Side-chain replacements in a nanobody directed at a Leuconostoc DsbA family protein

The target was a DsbA family protein from Leuconostoc, possibly a single domain of it: MLSIYHFDTPLSDNCLITEQYLQKISQQIHRSHHLFFVPLINEPILKMIKDDNSSCADEPTDKASLVYRLTLDFKAAQIEGNKKARALLINLQEALTVGHQKYSRNLVINIAKKVGINITDFLYNRNSKETMQAILEDQQLAHGMMPKVQATVAIDDAVDLKTQILTDFSVNDLLPAFLPHISDDDASKKNAEASVNLA

The starting binder was a nanobody of 119 residues: DVQLVESGGGLVQAGGSLRLSCAASGFTFSDYDMMWGRQAPGKGREWVSGISPSGDRTYYADSVKGRFTISRDNAKNTLYLQMNNLKPEDTALYYCARLVKSSFYWIYWGQGTQVTVSS

Predicted starting complex, target first:
């Protein structure tokens, strides 16, 4: 069993491209594995959660509020599983950055429908105290995995009892870390696809 | 092959003490940073404490600072964790680990020793 963690902040410079890359390479992994996104948040957001400030606008007006909104949406979607949650956050980041769209309640509902999320549950959970607590637990997970919390890809191999931790990486640094876990045929196909997508 | 074998875990009441040991083999122990990590039921592994190759620098997670002491004996290839004033939240499987610093970090874990702190 491999557990693959991506610790990052939504809308950071490399968050989207790393998630897109991990989504593609996970299809080539021939071992049993789980792929986790673990959102990292800043001190103003942590203070809002700890002060029991549950109010978060559906149309945030600054970047910190937008990151918090996206993190709440991701954690709410994660109740239905990591695949749907990561798909939601990838589509949201694509819409906001590549698509130049403005975040709105309608945007997130449309994407949630597209990825198959239960809308009634999602709308309840995206502002719940349980979802806010899950964000705090993610910060504790990040602090436990590394001495300095930063953008990180961690590959935990429970069979071989070892963990590889990549910090200060580019997307090109990721492929060598995953090559031992993919077949020769899949590795050749993945390299060709990665070259086309990165070009 | 690298092997890390932890011992010294057990059941202890809150406020008690335990001393964990980790016997290392298959590598030059004195060349590497070593660390203790732990994993509570249903949670991810968390870093607890670390120590430099010579033992001259020690590091602690905030949750254990002042209560836990890491040490090493390079002549015996052994890593230690003295745990004092134990709390129920310290209940976990405790892992010894070798840290290899290169272009990226590698962590090689032992199999762990269980510590259970009753209230």
């Amino acid at each position: 069993m491999l557990s693959i963690y991506h610790f990052d902040t939504p809308l950071s410079d490399n968050c989207l491209i790393t998630e897109q890359y991990l989504q593609k390479i996970s299809q080539q992994i021939h071992r049993s594995h789980h792929l986790f996104f673990v959102p990292l948040i800043n001190e103003p957001i942590l203070k809002m959660i700890k002060d029991d400030n549950s109010s978060c606008a559906d149309e945030p007006t600054d970047k910190a509020s937008l990151v918090y909104r996206l993190t709440l949406d991701f954690k709410a979607a994660q109740i239905e599983g990591n695949k749907k949650a990561r798909a939601l956050l990838i589509n949201l980041q694509e819409a906001l950055t590549v698509g130049h769209q403005k975040y709105s309640r309608n945007l997130v509902i449309n994407i949630a429908k597209k990825v198959g999320i239960n809308i009634t549950d999602f709308l309840y959970n995206r502002n719940s105290k349980e979802t806010m607590q899950a964000i705090l637990e993610d910060q504790q997970l990040a602090h436990g995995m590394m001495p300095k919390v930063q953008a990180t890809v961690a590959i935990d191999d429970a069979v071989d009892l070892k963990t590889q931790i990549l910090t200060d990486f580019s997307v090109n640094d990721l492929l060598p870390a995953f090559l031992p876990h993919i077949s020769d045929d899949d590795a050749s196909k993945k390299n060709a696809e990665a070259s086309v997508n990165l070009a | 092959d690298v092997q890390l074998v932890e011992s010294g875990g057990g059941l202890v009441q809150a406020g008690g003490s335990l001393r964990l040991s980790c016997a290392a083999s298959g590598f030059t122990f004195s060349d590497y940073d070593m660390m203790w990590g732990r994993q509570a039921p249903g949670k991810g592994r968390e870093w607890v404490s670390g120590i430099s190759p010579s033992g001259d620098r020690t590091y602690y997670a905030d949750s254990v600072k002042g209560r836990f002491t890491i040490s090493r004996d390079n002549a015996k290839n052994t890593l230690y964790l003295q745990m004092n004033n134990l709390k129920p939240e310290d209940t976990a499987l405790y892992y010894c680990a070798r840290l290899v610093k290169s272009s990226f970090y590698w962590i090689y874990w032992g199999q762990g020793t269980q510590v259970t702190v009753s209230s």

All structures and binding outcomes described here were computed predictions, and none was measured. Residues are numbered sequentially along each chain, without an antibody scheme; every residue cited above 119 belongs to the target.

The site centred on a target strand, L161 to L166. Binder residues Y105 and I107 in CDR3, the third binding loop, and W109 in the framework formed backbone hydrogen bonds with target I165, T163 and L161, respectively. The side chains of F104, W106 and Y108 rested along the same strand. Elsewhere in the framework, E46 and W47 met target G144, and R45 formed a salt bridge with target D156. Each mutant was made from the running best, initially the starting design.

(1) With W106Y in the binder, predicted affinity decreased relative to the running best. The tryptophan had lain against target K162 and Q164, whereas the tyrosine mutant could not be placed reliably. Keeping an aromatic ring was evidently not enough.

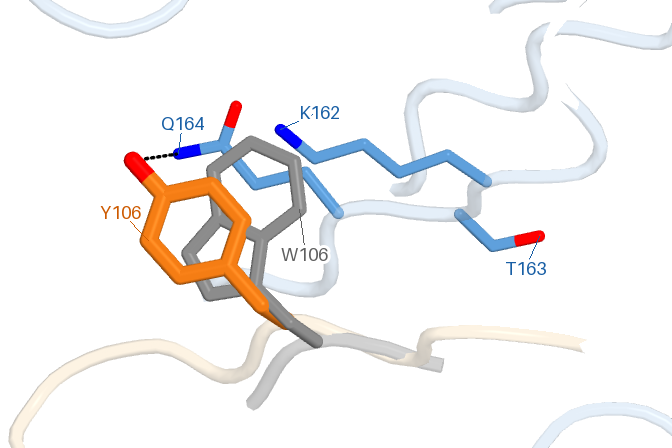
W106Y beside target K162, T163 and Q164, with the old side chain gray, the new one orange and target residues blue. Only one of the repeated predictions is pictured each time, with dashes for its possible hydrogen bonds; some don't hold up in repeat predictions, and the text doesn't count them.

(2) If F104I were made, binding would probably be compromised. The phenylalanine had contacted target L166 and D173, and no dependable complex emerged with isoleucine. Both are hydrophobic, so the flat shape of the ring may have mattered.

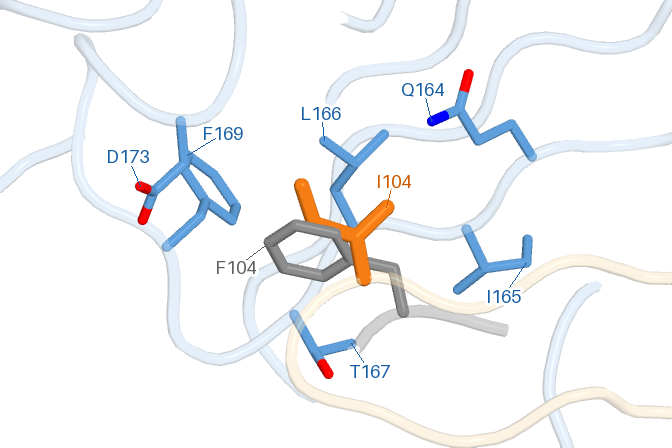
F104I near target L166, F169 and D173.

(3) The I107V mutant was predicted to bind more weakly than the running best. Isoleucine had paired with the backbone of target T163 and leaned on I165. Valine, one carbon smaller, left the binding mode uncertain, perhaps because it covered less nonpolar surface.

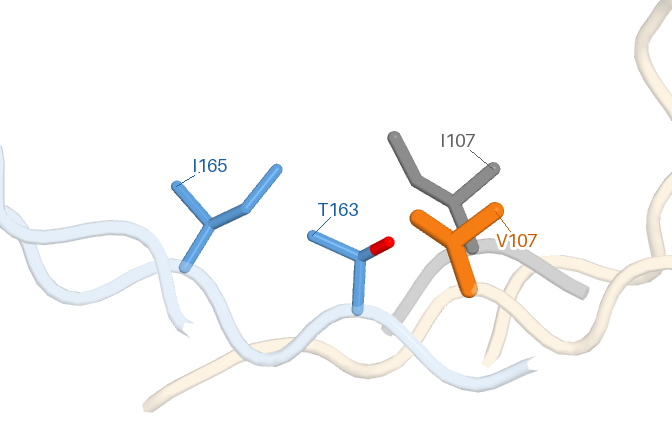
I107V beside target T163 and I165.

(4) With I107R, modelled affinity fell. The mutant had no reliable placement, so the contacts with target T163 and I165 could not be confirmed. A long, charged side chain plausibly suited the nonpolar I165 poorly.

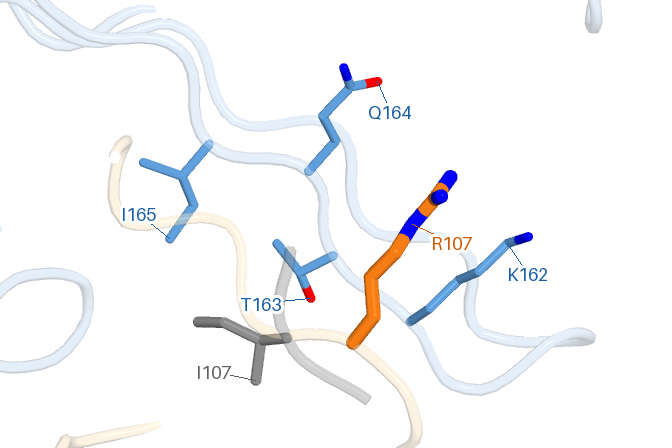
I107R laid onto the earlier design's pose, with target K162 to I165.

(5) If S103K were made, binding would probably be greatly improved. This CDR3 serine had made no persistent target contact, whereas lysine formed a salt bridge with target D173. Its length and positive charge apparently let it engage a carboxylate beyond the reach of serine. The mutant became the running best.

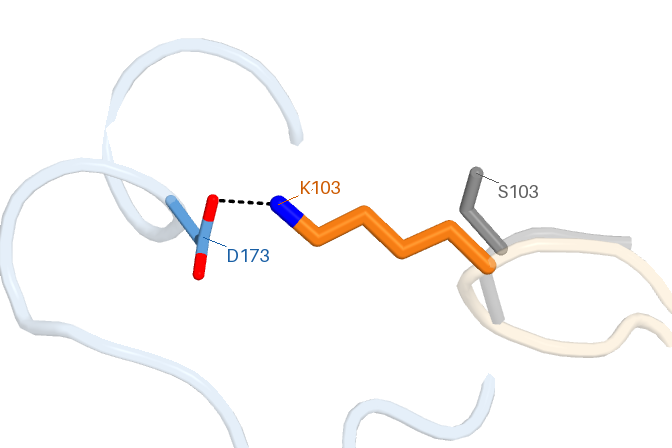
S103K beside target D173.

(6) The F104K mutant was predicted to bind far more weakly than the new running best. The ring had by now been resting against target F169 as well as L166 and D173, and lysine gave no credible complex. The nearby negative charge seemingly could not compensate for the lost hydrophobic packing.

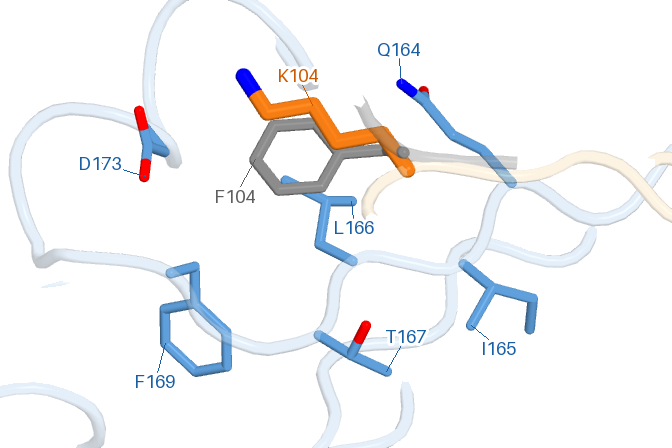
F104K near target L166, F169 and D173.

(7) With F104W, computed affinity decreased. Tryptophan retained target L166 and D173 and added a hydrogen bond to the T167 backbone, but lost F169. The salt bridge from binder R45 to target D156 also disappeared, suggesting that the larger ring was accommodated at some cost.

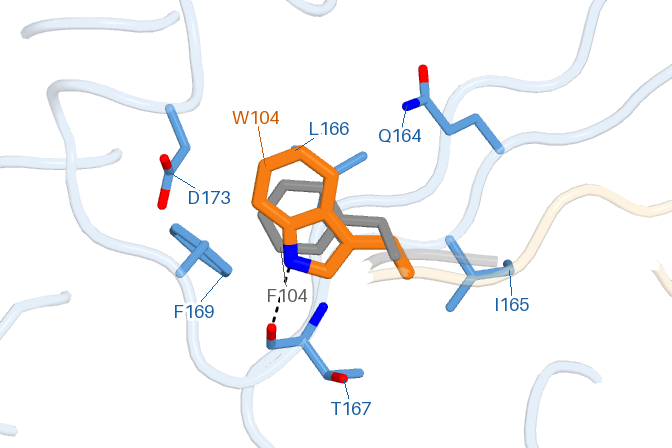
F104W near target L166, T167, F169 and D173.

(8) If I107E were made, binding would probably be severely compromised. In place of the backbone bond to target T163 and the packing against I165, there was no trustworthy arrangement. Partly burying a carboxylate here may have been too costly.

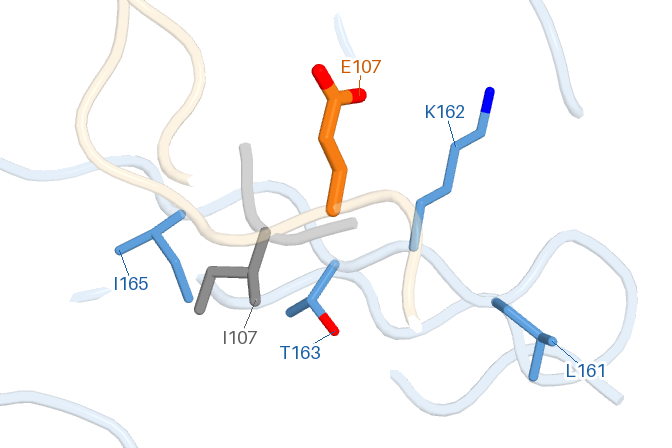
I107E laid onto the earlier design's pose, with target L161, K162, T163 and I165.

(9) The W106L mutant and the running best were predicted to bind about equally. Leucine still touched target Q164 but no longer K162, and binder R45 lost its salt bridge to D156. The large ring thus appeared dispensable, although the replacement was not carried forward.

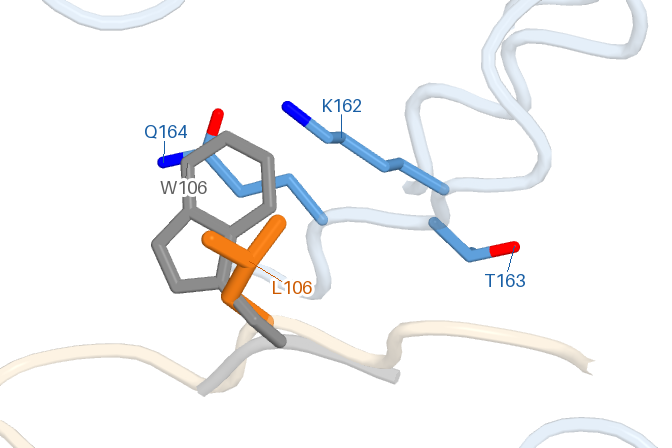
W106L beside target K162, T163 and Q164.

(10) With S102G, predicted affinity increased. Neither residue at this CDR3 position touched the target consistently, so the contacts did not explain the gain. Glycine allows backbone angles unfavorable to other residues and may have eased the loop into place. S102G joined S103K in the running best.

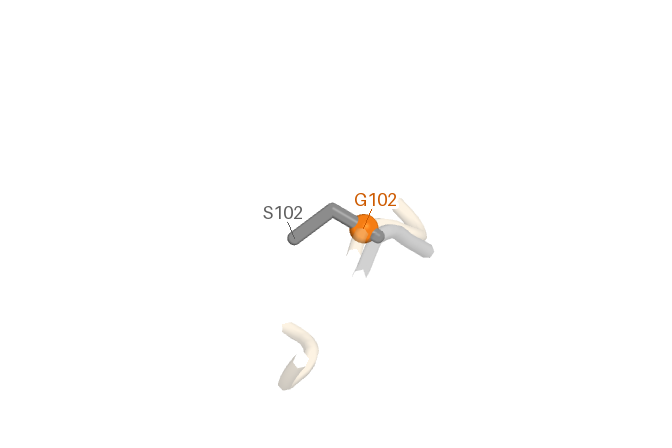
S102G, with no target residue close enough to be drawn.

(11) If Y105G were made, binding would probably be much poorer. Glycine kept the backbone bond to target I165 but lacked the packing that tyrosine made against it in the running best. The binder shifted, with W47 settling against target G144 and F104 leaving target F169. The tyrosine may therefore have helped to position the loop.

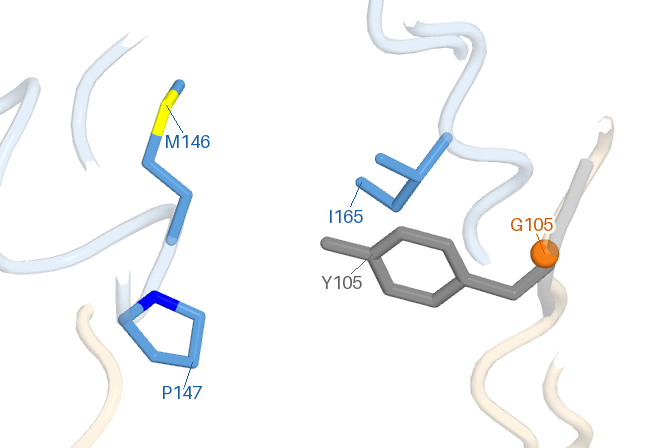
Y105G near target M146, P147 and I165.

(12) The I107Q mutant was expected to bind far more weakly than the running best. At this stage the only steady contact of I107 was its backbone bond to target T163, yet glutamine left the complex poorly defined. The loss suggested that polarity was unwelcome even without a charge.

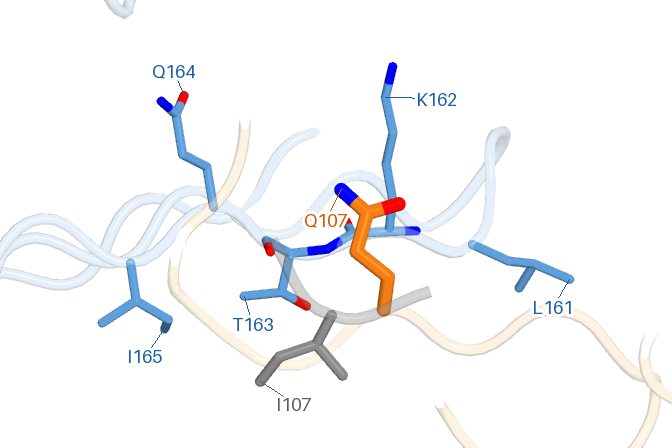
I107Q laid onto the earlier design's pose, with target L161 to I165.

(13) With F104N, modelled affinity declined. Asparagine kept target L166 but gave up F169 and D173, presumably because a small amide could not span the surface covered by the ring. Binder W47 gained packing against target G144 and a hydrogen bond to the H143 backbone, which did not make up the difference.

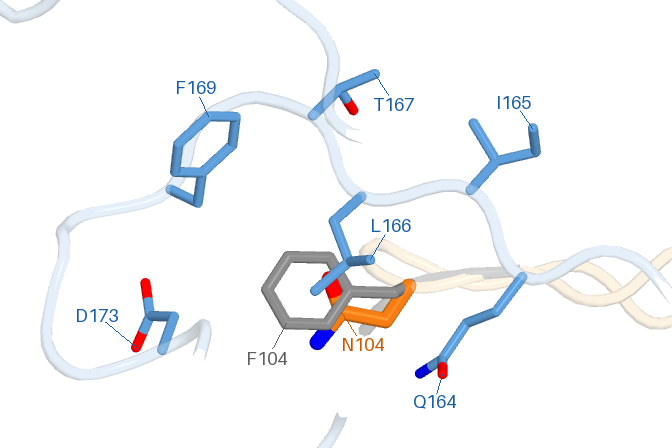
F104N near target L166, F169 and D173.

(14) If I107S were made, binding would probably be greatly impaired. Serine could in principle have kept the backbone bond to target T163, but no convincing complex was obtained. A small polar residue may have supported the strand pairing less well than isoleucine.

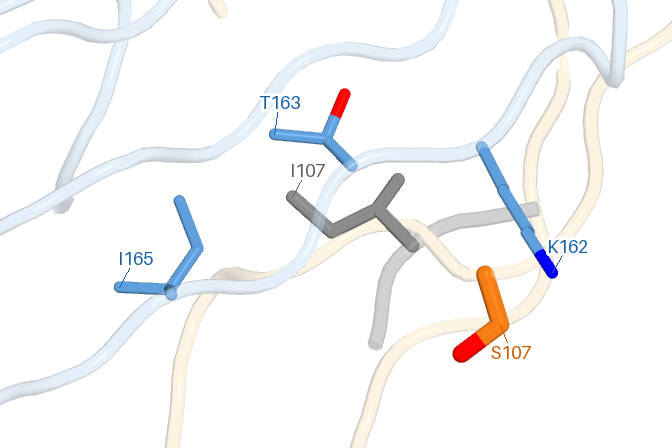
I107S laid onto the earlier design's pose, with target K162, T163 and I165.

(15) The F104I mutant, now carrying G102 and K103, was predicted to bind far more weakly than the running best. Isoleucine touched target Q164 and L166 but missed F169 and D173, while binder W47 gained packing against target G144. As before, a branched hydrophobic group seemed a poor substitute for the ring, though the contacts did not explain why it fared worse than asparagine.

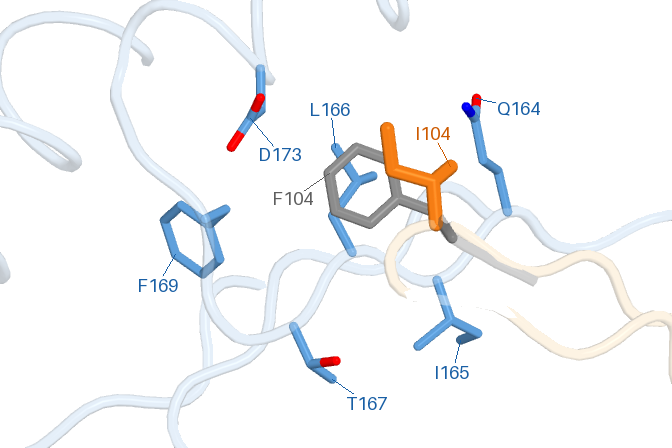
F104I near target Q164, L166, F169 and D173.

(16) With I107N, computed affinity dropped sharply. The binder could no longer be positioned with confidence, leaving the backbone bond to target T163 unconfirmed. Asparagine is close to isoleucine in size, so its polarity and lower preference for strands were likelier causes.

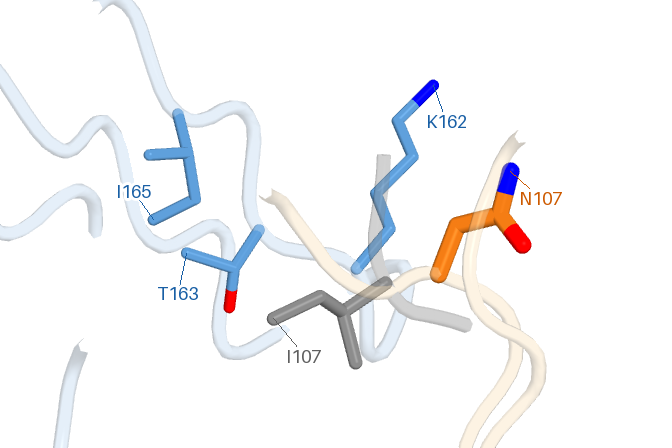
I107N laid onto the earlier design's pose, with target K162, T163 and I165.

(17) If W106T were made, binding would probably be improved. Threonine stayed against target K162 and relinquished Q164, so added contact at this position did not explain the gain. Its beta-branched side chain favors an extended backbone and may have steadied the pairing of Y105 and I107 on either side. The replacement was kept.

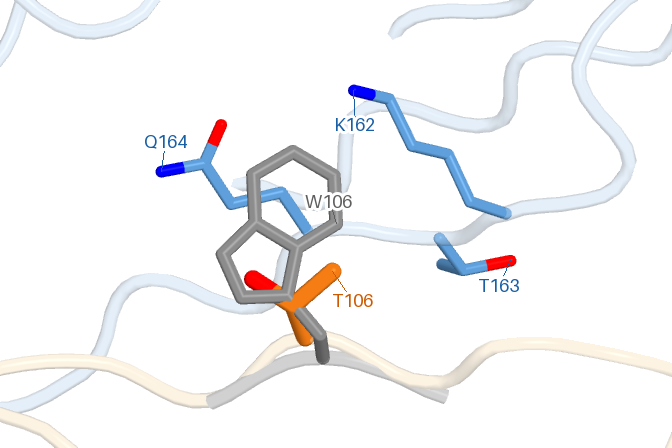
W106T beside target K162, T163 and Q164.

The best design overall carried S102G, S103K and W106T, had a confidently modelled interface, and was predicted to bind far better than the start: DVQLVESGGGLVQAGGSLRLSCAASGFTFSDYDMMWGRQAPGKGREWVSGISPSGDRTYYADSVKGRFTISRDNAKNTLYLQMNNLKPEDTALYYCARLVKGKFYTIYWGQGTQVTVSS

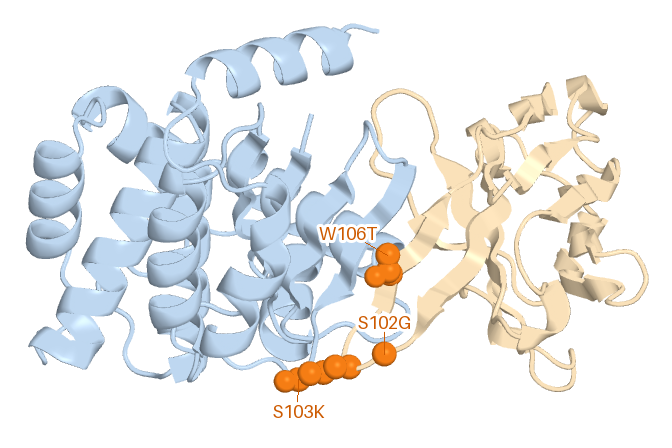
The final complex, with the target pale blue, the binder pale orange and the side chains that differ from the start as orange spheres.

Taken together, the predictions favored a binder that paired its backbone at positions 105, 107 and 109 with target I165, T163 and L161. Y108 and W109 lay against target K162, while E46 met G144 and W47 covered G144, M146 and P147, although these binder residues were never varied. The R45 salt bridge was absent from the final design and appeared inessential.

Within CDR3, the predictions favored glycine at 102, a positively charged lysine at 103 facing target D173, and phenylalanine at 104 across L166, F169 and D173. They preferred tyrosine to glycine at 105, threonine to the larger residues tried at 106, and the hydrophobic, strand-forming isoleucine at 107. They argued against enlarging or removing the ring at 104, placing tyrosine at 106 and shortening the side chain at 107, and most consistently against any polar or charged residue at 107.